# Changing a Minibinder's Side Chains Against a TusA Family Sulfurtransferase

A cysteine in a surface loop, flanked by a tyrosine and a proline, marks the site considered here on a bacterial sulfurtransferase of the TusA family. Neighbouring helices add both nonpolar and charged side chains. The binder, a helical protein of 92 residues, faced this site with its second and third helices.

Target sequence: MSAPDRPGVTRRLDTRGSYCPRPVIDTDKAMRELAAGEVLEVLADDIGVKLDLPAWCRAHRQRLLAVEEEGRLIRVLIMKVGDSP

Starting binder: SPPVSKKALNLLESVLDAFIKDVEENVEDEKLRKFVVKWAKSFKRDMKDYAEEGGDEITFKVAIMLFFIRAQALLKGTGVDALMYARIFFNN

In silico complex, binder last:
């Protein structure tokens, strides 16, 4: 039993085993389901995601909170900004 | 953000078909050639599905640019100019 999670991940999206464009497409779909202030955690093992998701965040004016690596695992945290375009 | 237009999808498919042919004809390394062709065909399928689901035009364009940026890096030294195909898409 792990310690209680520290905040504030609302949804986890696991894209490991997939490649461009799947992680970007899945992130887009998941983010559309979130309300402002909610946080998506994206798990990936495609190193290209380190370029792809920051670019997606910039294009959609979403807030990139973190990009973390541990071995082959890439964890990206994105905060939903705005409830509408 | 508007959904992907049929025109944009048709253009992407045409551009990817040309890119695939260029890779098939001009990349000497068999493993690299097979990987990039398989990847480009899978990319084409995924982008078609996304567009037909009413996918977002901004995300569509981001994915296309990122595909060709990565393809350019993989194909360095092969003589195939992957970014030329990105320019064809974005200038039409």
């Amino acid at each position: 039993m792990s310690a209680p999670d520290r905040p504030g991940v609302t949804r986890r999206l696991d894209t490991r085993g997939s490649y461009c464009p799947r992680p970007v497409i899945d992130t887009d779909k998941a983010m559309r389901e979130l309300a402002a202030g909610e946080v998506l955690e994206v798990l990936a093992d495609d190193i290209g995601v380190k370029l792809d998701l920051p670019a997606w965040c910039r294009a959609h004016r979403q807030r990139l909170l973190a990009v973390e690596e541990e071995g082959r695992l890439i964890r990206v945290l994105i905060m939903k900004v705005g409830d509408s375009p | 953000s508007p959904p992907v237009s049929k025109k944009a999808l048709n253009l992407l498919e045409s551009v990817l078909d040309a890119f695939i042919k260029d890779v098939e004809e001009n990349v000497e390394d068999e493993k690299l050639r097979k990987f990039v062709v398989k990847w480009a065909k899978s990319f084409k399928r995924d982008m078609k599905d996304y567009a037909e689901e009413g996918g977002d035009e901004i995300t569509f364009k981001v994915a296309i640019m990122l595909f060709f940026i990565r393809a350019q890096a993989l194909l360095k030294g092969t003589g195939v100019d992957a970014l030329m195909y990105a320019r064809i898409f974005f200038n039409n």

All structures and binding outcomes here were predicted by computer rather than measured. Each mutant carried one change and was compared with the template, the best design up to that point.

## Y50F

Tyr50, on the binder's second helix, lay against target Ile25 and hydrogen-bonded to target Asp28. Predicted binding of Y50F was about unchanged relative to the template, which was kept. Phenylalanine still met Ile25, and binder Asp56 and Val62 settled against target Arg32 and Ala55, perhaps offsetting the lost hydrogen bond.

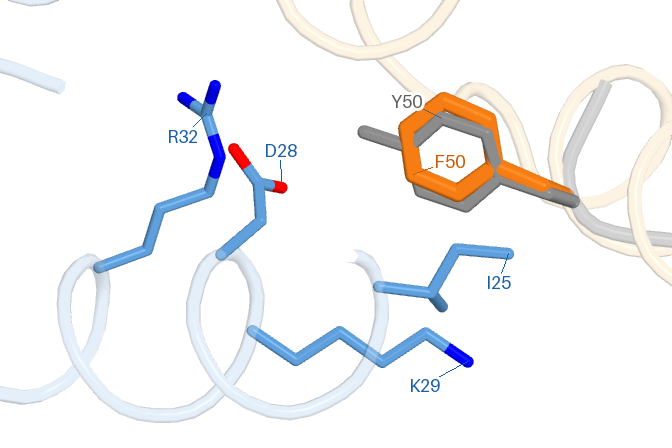
Y50F near target Ile25, Asp28, Lys29 and Arg32, with the old side chain in gray, the new in orange and target residues in blue. In every panel, a dashed line is a polar contact in that particular model; some don't hold up in repeat predictions, and the text doesn't count them.

## L66K

Leu66, on the binder's third helix, rested on target Leu51, Asp52 and Ala55. L66K was predicted to reduce affinity greatly. The mutant could not be placed reliably on the target, so its contacts were unknown. Burying a charge on this largely nonpolar patch probably cost more than nearby Asp52 could repay.

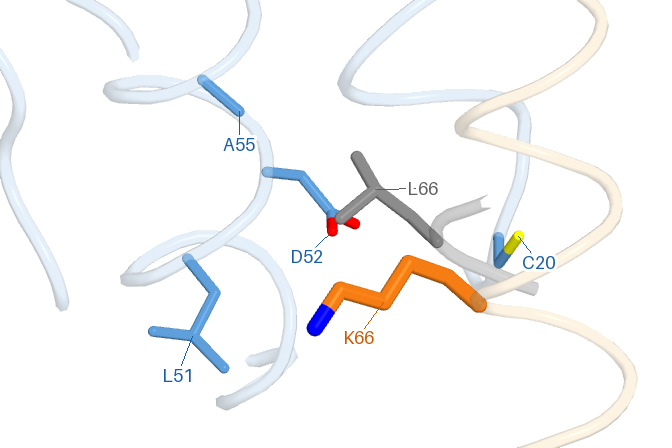
L66K with target Cys20, Leu51, Asp52 and Ala55.

## V62S

Val62, a turn earlier on the same helix, only grazed target Ala55, Trp56 and Ala59. When V62S was introduced, the modelled complex was much weaker. Serine made no lasting contact, and binder Leu66 lost touch with target Leu51. Despite its light contacts, valine may have filled nonpolar space and supported its neighbour.

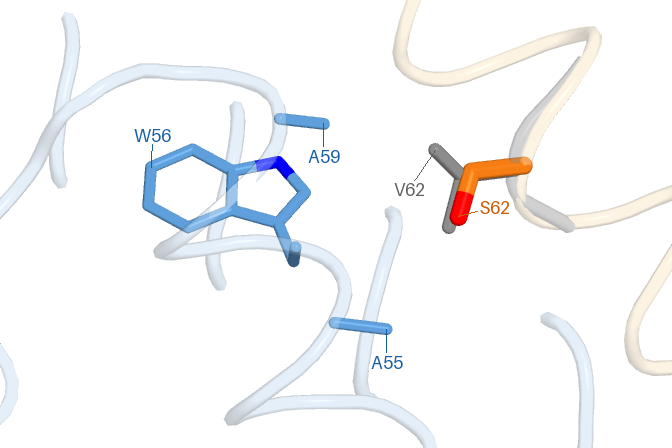
V62S with target Ala55, Trp56 and Ala59.

## D46Y

Binder Asp46, on the second helix, touched target Pro21 and formed a salt bridge with target Arg22. D46Y was expected to make the binder hold less tightly. Tyrosine spread across target Pro21, Arg22 and Ile25 and hydrogen-bonded to target Asp26. The broader contact evidently did not make up for the added bulk or the lost charge.

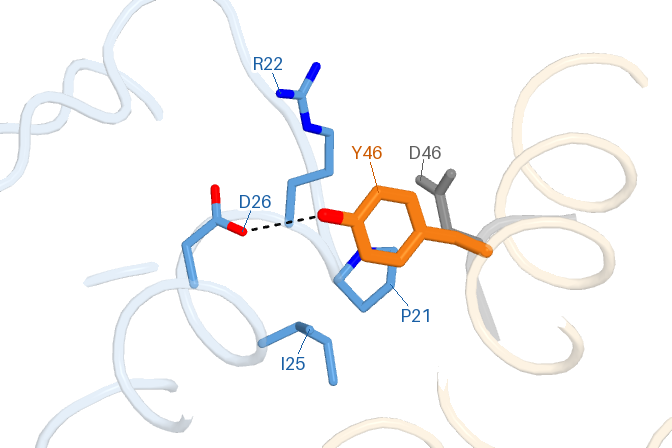
D46Y with target Pro21, Arg22, Ile25 and Asp26.

## D56W

Asp56, in the loop between the binder's second and third helices, formed a salt bridge with target Arg32 and a hydrogen bond with target His60, but sat near the like charge of target Asp28. Predicted binding of D56W weakened relative to the template. Tryptophan leaned on target Arg32 and Pro85, while binder Thr59 no longer nestled against target Trp56. Losing the polar bonds probably outweighed any relief from repulsion.

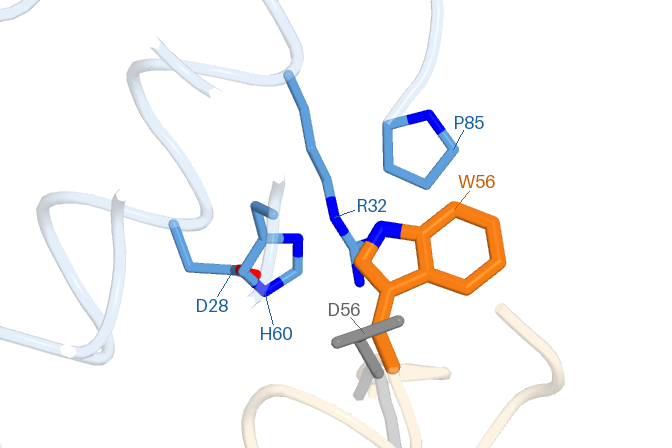
D56W with target Asp28, Arg32, His60 and Pro85.

## S1V

Ser1, at the binder's amino terminus, had no persistent contact with the target. S1V was computed to be an affinity-reducing change. Valine also stayed clear of the target, although binder Trp39 lost its close fit against target Cys20. The contacts did not explain this distant effect.

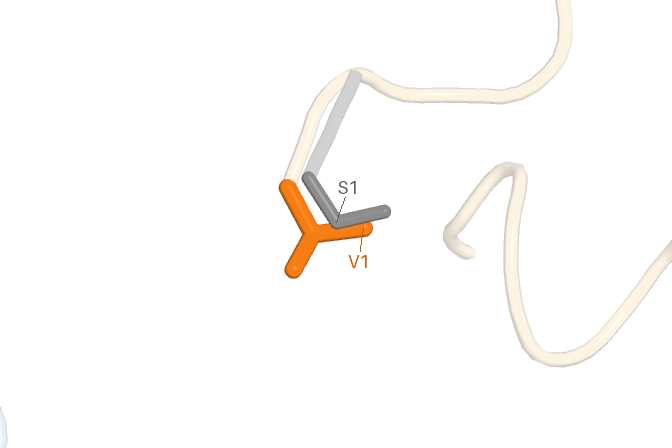
S1V, with no target residue near enough to be drawn.

## I58H

Ile58, near the start of the binder's third helix, lay against target Ala59 and His60. With I58H in place, the predicted complex was far weaker. Histidine only brushed those residues, suggesting that its flat, polar ring fitted poorly where a branched side chain had sat.

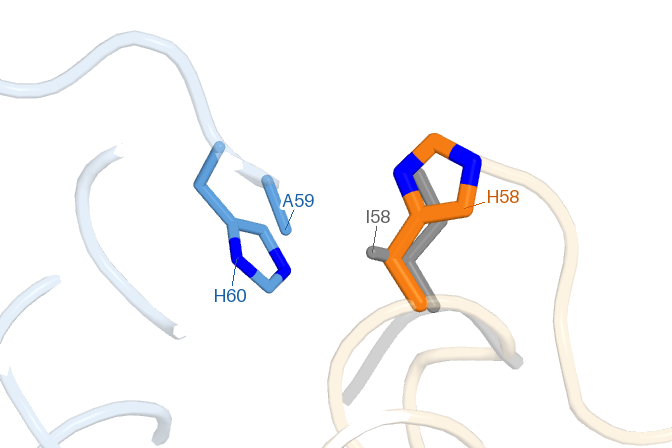
I58H with target Ala59 and His60.

## M47W

Met47, on the binder's second helix, contacted target Pro21. M47W was predicted to loosen the binder's grip considerably. Tryptophan reached both Pro21 and target Ile25, but binder Asp56 lost its hydrogen bond to target His60, and binder Ile58 left target Ala59. The rigid ring may have wedged the proteins apart where flexible methionine had fitted.

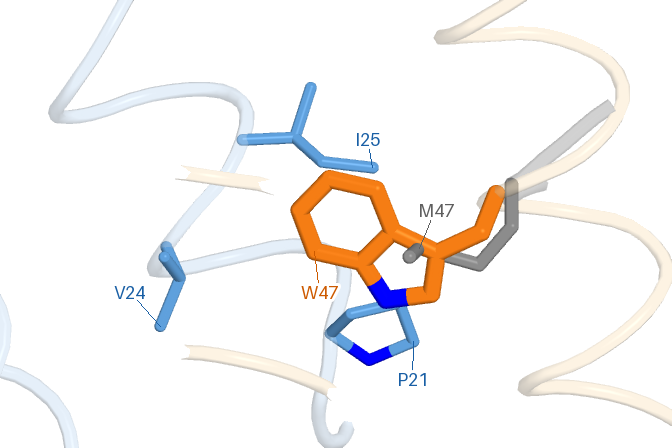
M47W with target Pro21, Val24 and Ile25.

## I58T

This change returned to binder Ile58 and its contacts with target Ala59 and His60. Predicted binding of I58T improved, and the mutant became the template. Threonine kept both contacts, and binder Asp56 now lay snugly against target Arg32. Like isoleucine, and unlike histidine, threonine branches at the beta carbon. It probably preserved the fit, while its smaller size let the adjoining loop settle.

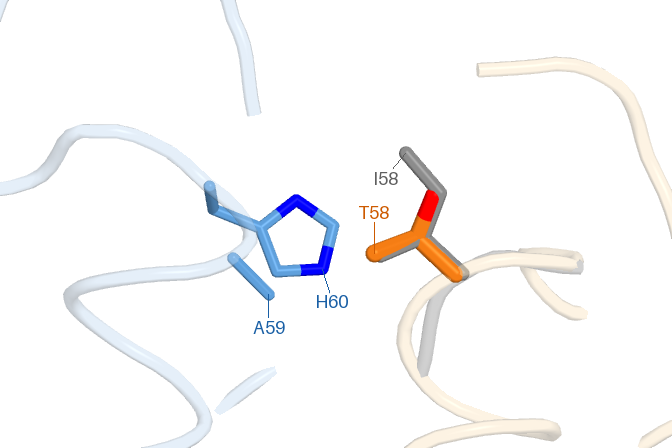
I58T with target Ala59 and His60.

## R70S

Arg70, on the binder's third helix, touched target Gly48 and formed salt bridges with the target's Asp46 and Asp52. R70S was predicted to lower affinity, so the I58T template stood. Serine was apparently too short to hold any contact with this acidic patch. Elsewhere, binder Trp39 and Asp56 eased away from target Cys20 and Arg32, respectively.

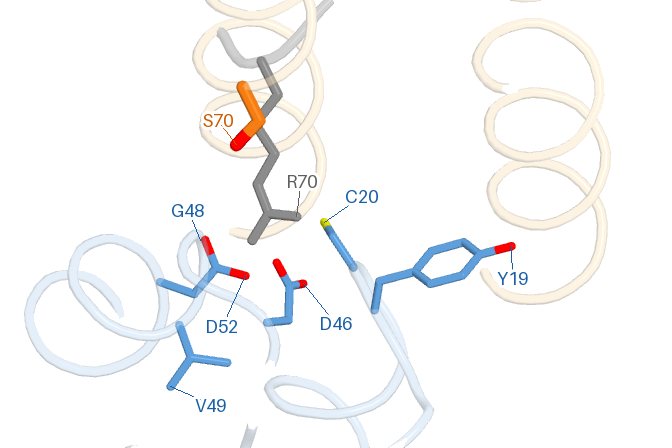
R70S with target Tyr19, Cys20, Asp46, Gly48, Val49 and Asp52.

## Y50F

In the I58T template, binder Tyr50 lay against target Lys29 as well as Ile25, and still hydrogen-bonded to target Asp28. When Y50F was introduced here, the modelled complex was weaker. Phenylalanine retained only Ile25. The same change had been neutral earlier, perhaps because tyrosine then had less to lose and other contacts had compensated.

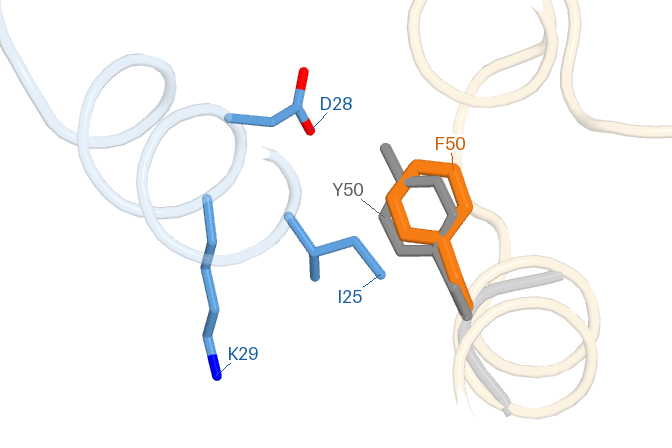
Y50F with target Ile25, Asp28 and Lys29.

## D46T

Binder Asp46 touched target Pro21 in this template, without the earlier salt bridge to target Arg22. D46T was expected to leave the binder holding about as tightly as before, and it was not carried forward. Threonine kept the Pro21 contact, and binder Arg70 gained a hydrogen bond to the backbone of target Gly48. Taken with D46Y, this suggested that compactness mattered more here than charge.

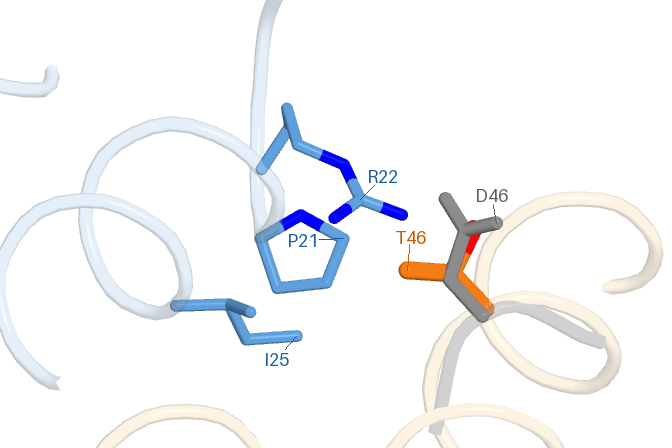
D46T with target Pro21, Arg22 and Ile25.

## F43I

Phe43, on the binder's second helix, covered target Cys20 and Pro21. Computed binding of F43I weakened relative to the template. Isoleucine reached only Pro21, which binder Asp46 no longer touched. Binder Phe35, Met47 and Ala63 picked up contacts with target Tyr19, Ile25 and Pro21, respectively, but these apparently could not replace a broad ring over the cysteine loop.

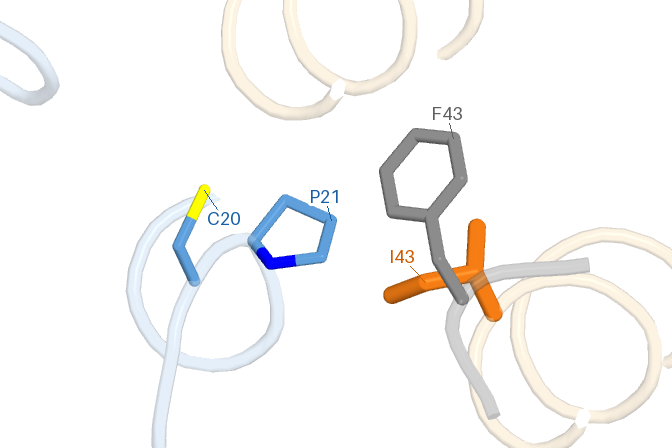
F43I with target Cys20 and Pro21.

## Y50L

Binder Tyr50 still spanned target Ile25 and Lys29, with its hydroxyl bonded to target Asp28. Y50L was predicted to be a strongly affinity-reducing change. Leucine held only Ile25. Binder Arg70 came up against target Cys20, while binder Phe43 lost that residue and binder Leu66 lost target Leu51. Phenylalanine had been less costly, so the ring itself probably helped keep the binder seated.

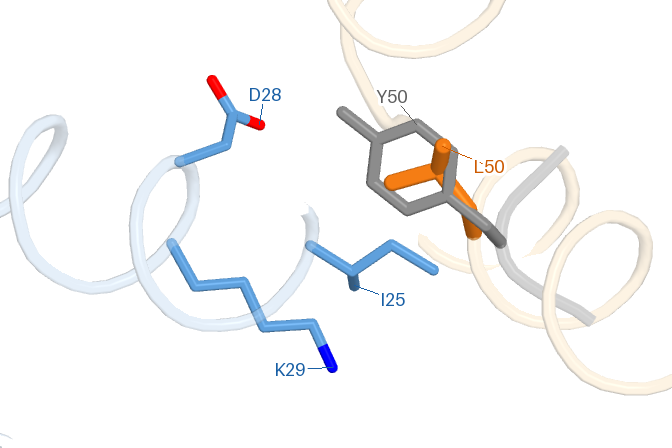
Y50L with target Ile25, Asp28 and Lys29.

## R70H

Binder Arg70 lay beside target Gly48, pairing its charge with the target's Asp46 and Asp52. When R70H was introduced, the predicted complex was tighter, and this mutant became the template, retaining I58T. Histidine fitted against target Gly48, Leu51 and Asp52 and hydrogen-bonded to Asp52, although binder Trp39 loosened from target Cys20. The salt bridges thus seemed dispensable if the replacement, unlike serine, filled the space and supplied a polar bond.

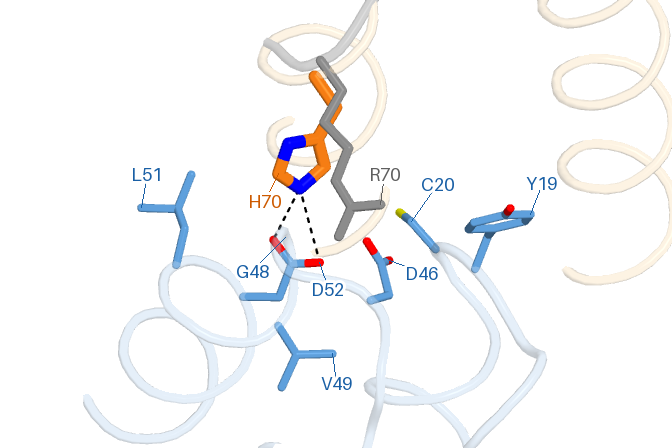
R70H with target Tyr19, Cys20, Asp46, Gly48, Val49, Leu51 and Asp52.

## D56E

Binder Asp56 rested against target Arg32 and formed a salt bridge with it, still close to target Asp28. D56E was expected to make the binder stick less tightly, and the template was kept. Glutamate hydrogen-bonded to target His60 but lost Arg32 and remained near Asp28, while binder Tyr50 lost target Lys29. The extra methylene probably carried the charge out of position.

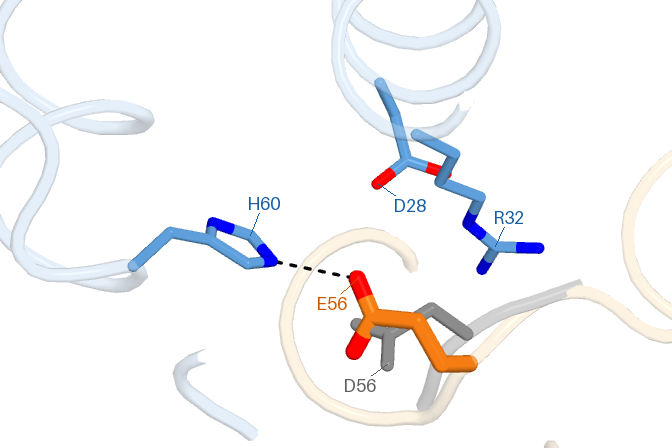
D56E with target Asp28, Arg32 and His60.

## The design and its site

The best design was I58T+R70H. It was predicted to bind far better than the starting binder, with a confidently modelled interface.

Final binder: SPPVSKKALNLLESVLDAFIKDVEENVEDEKLRKFVVKWAKSFKRDMKDYAEEGGDETTFKVAIMLFFIHAQALLKGTGVDALMYARIFFNN

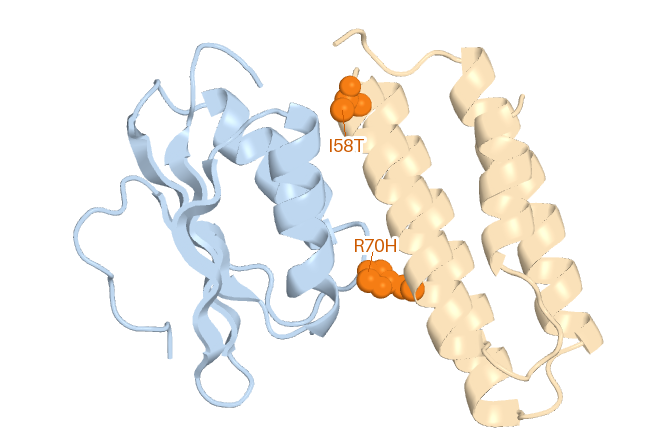
The final complex, with the target in pale blue, the binder in pale orange and the side chains changed from the start as orange spheres.

Over the target's cysteine loop, the predictions favored aromatic cover from binder Phe43 and a flexible Met47 beside target Pro21. Binder Phe35 met target Tyr19, and binder Trp39 hydrogen-bonded to the Cys20 backbone, though neither was varied. Binder position 46 suited a compact residue, either aspartate or threonine.

Along the target helix bearing Ile25 to Arg32, the predictions favored tyrosine at binder position 50, offering both a ring and a hydroxyl, and aspartate at 56, sized to pair with Arg32. Binder Glu53 and Thr59, also untested, made polar bonds to target Lys29 and to target Asp28, Trp56 and His60, respectively.

On the binder's third helix, the predictions favored small, branched threonine at 58, nonpolar Val62 and Leu66 over the patch around target Leu51 and Ala55, and histidine at 70 against target Asp52.

They disfavored large rings at binder positions 46, 47, 56 and 58, loss of the ring at 43 or 50, serine at 62 or 70, lysine at 66, and a longer acid at 56. Across the site, a side chain that fitted without displacing its neighbours generally did better in the predictions than one that simply reached more of the target.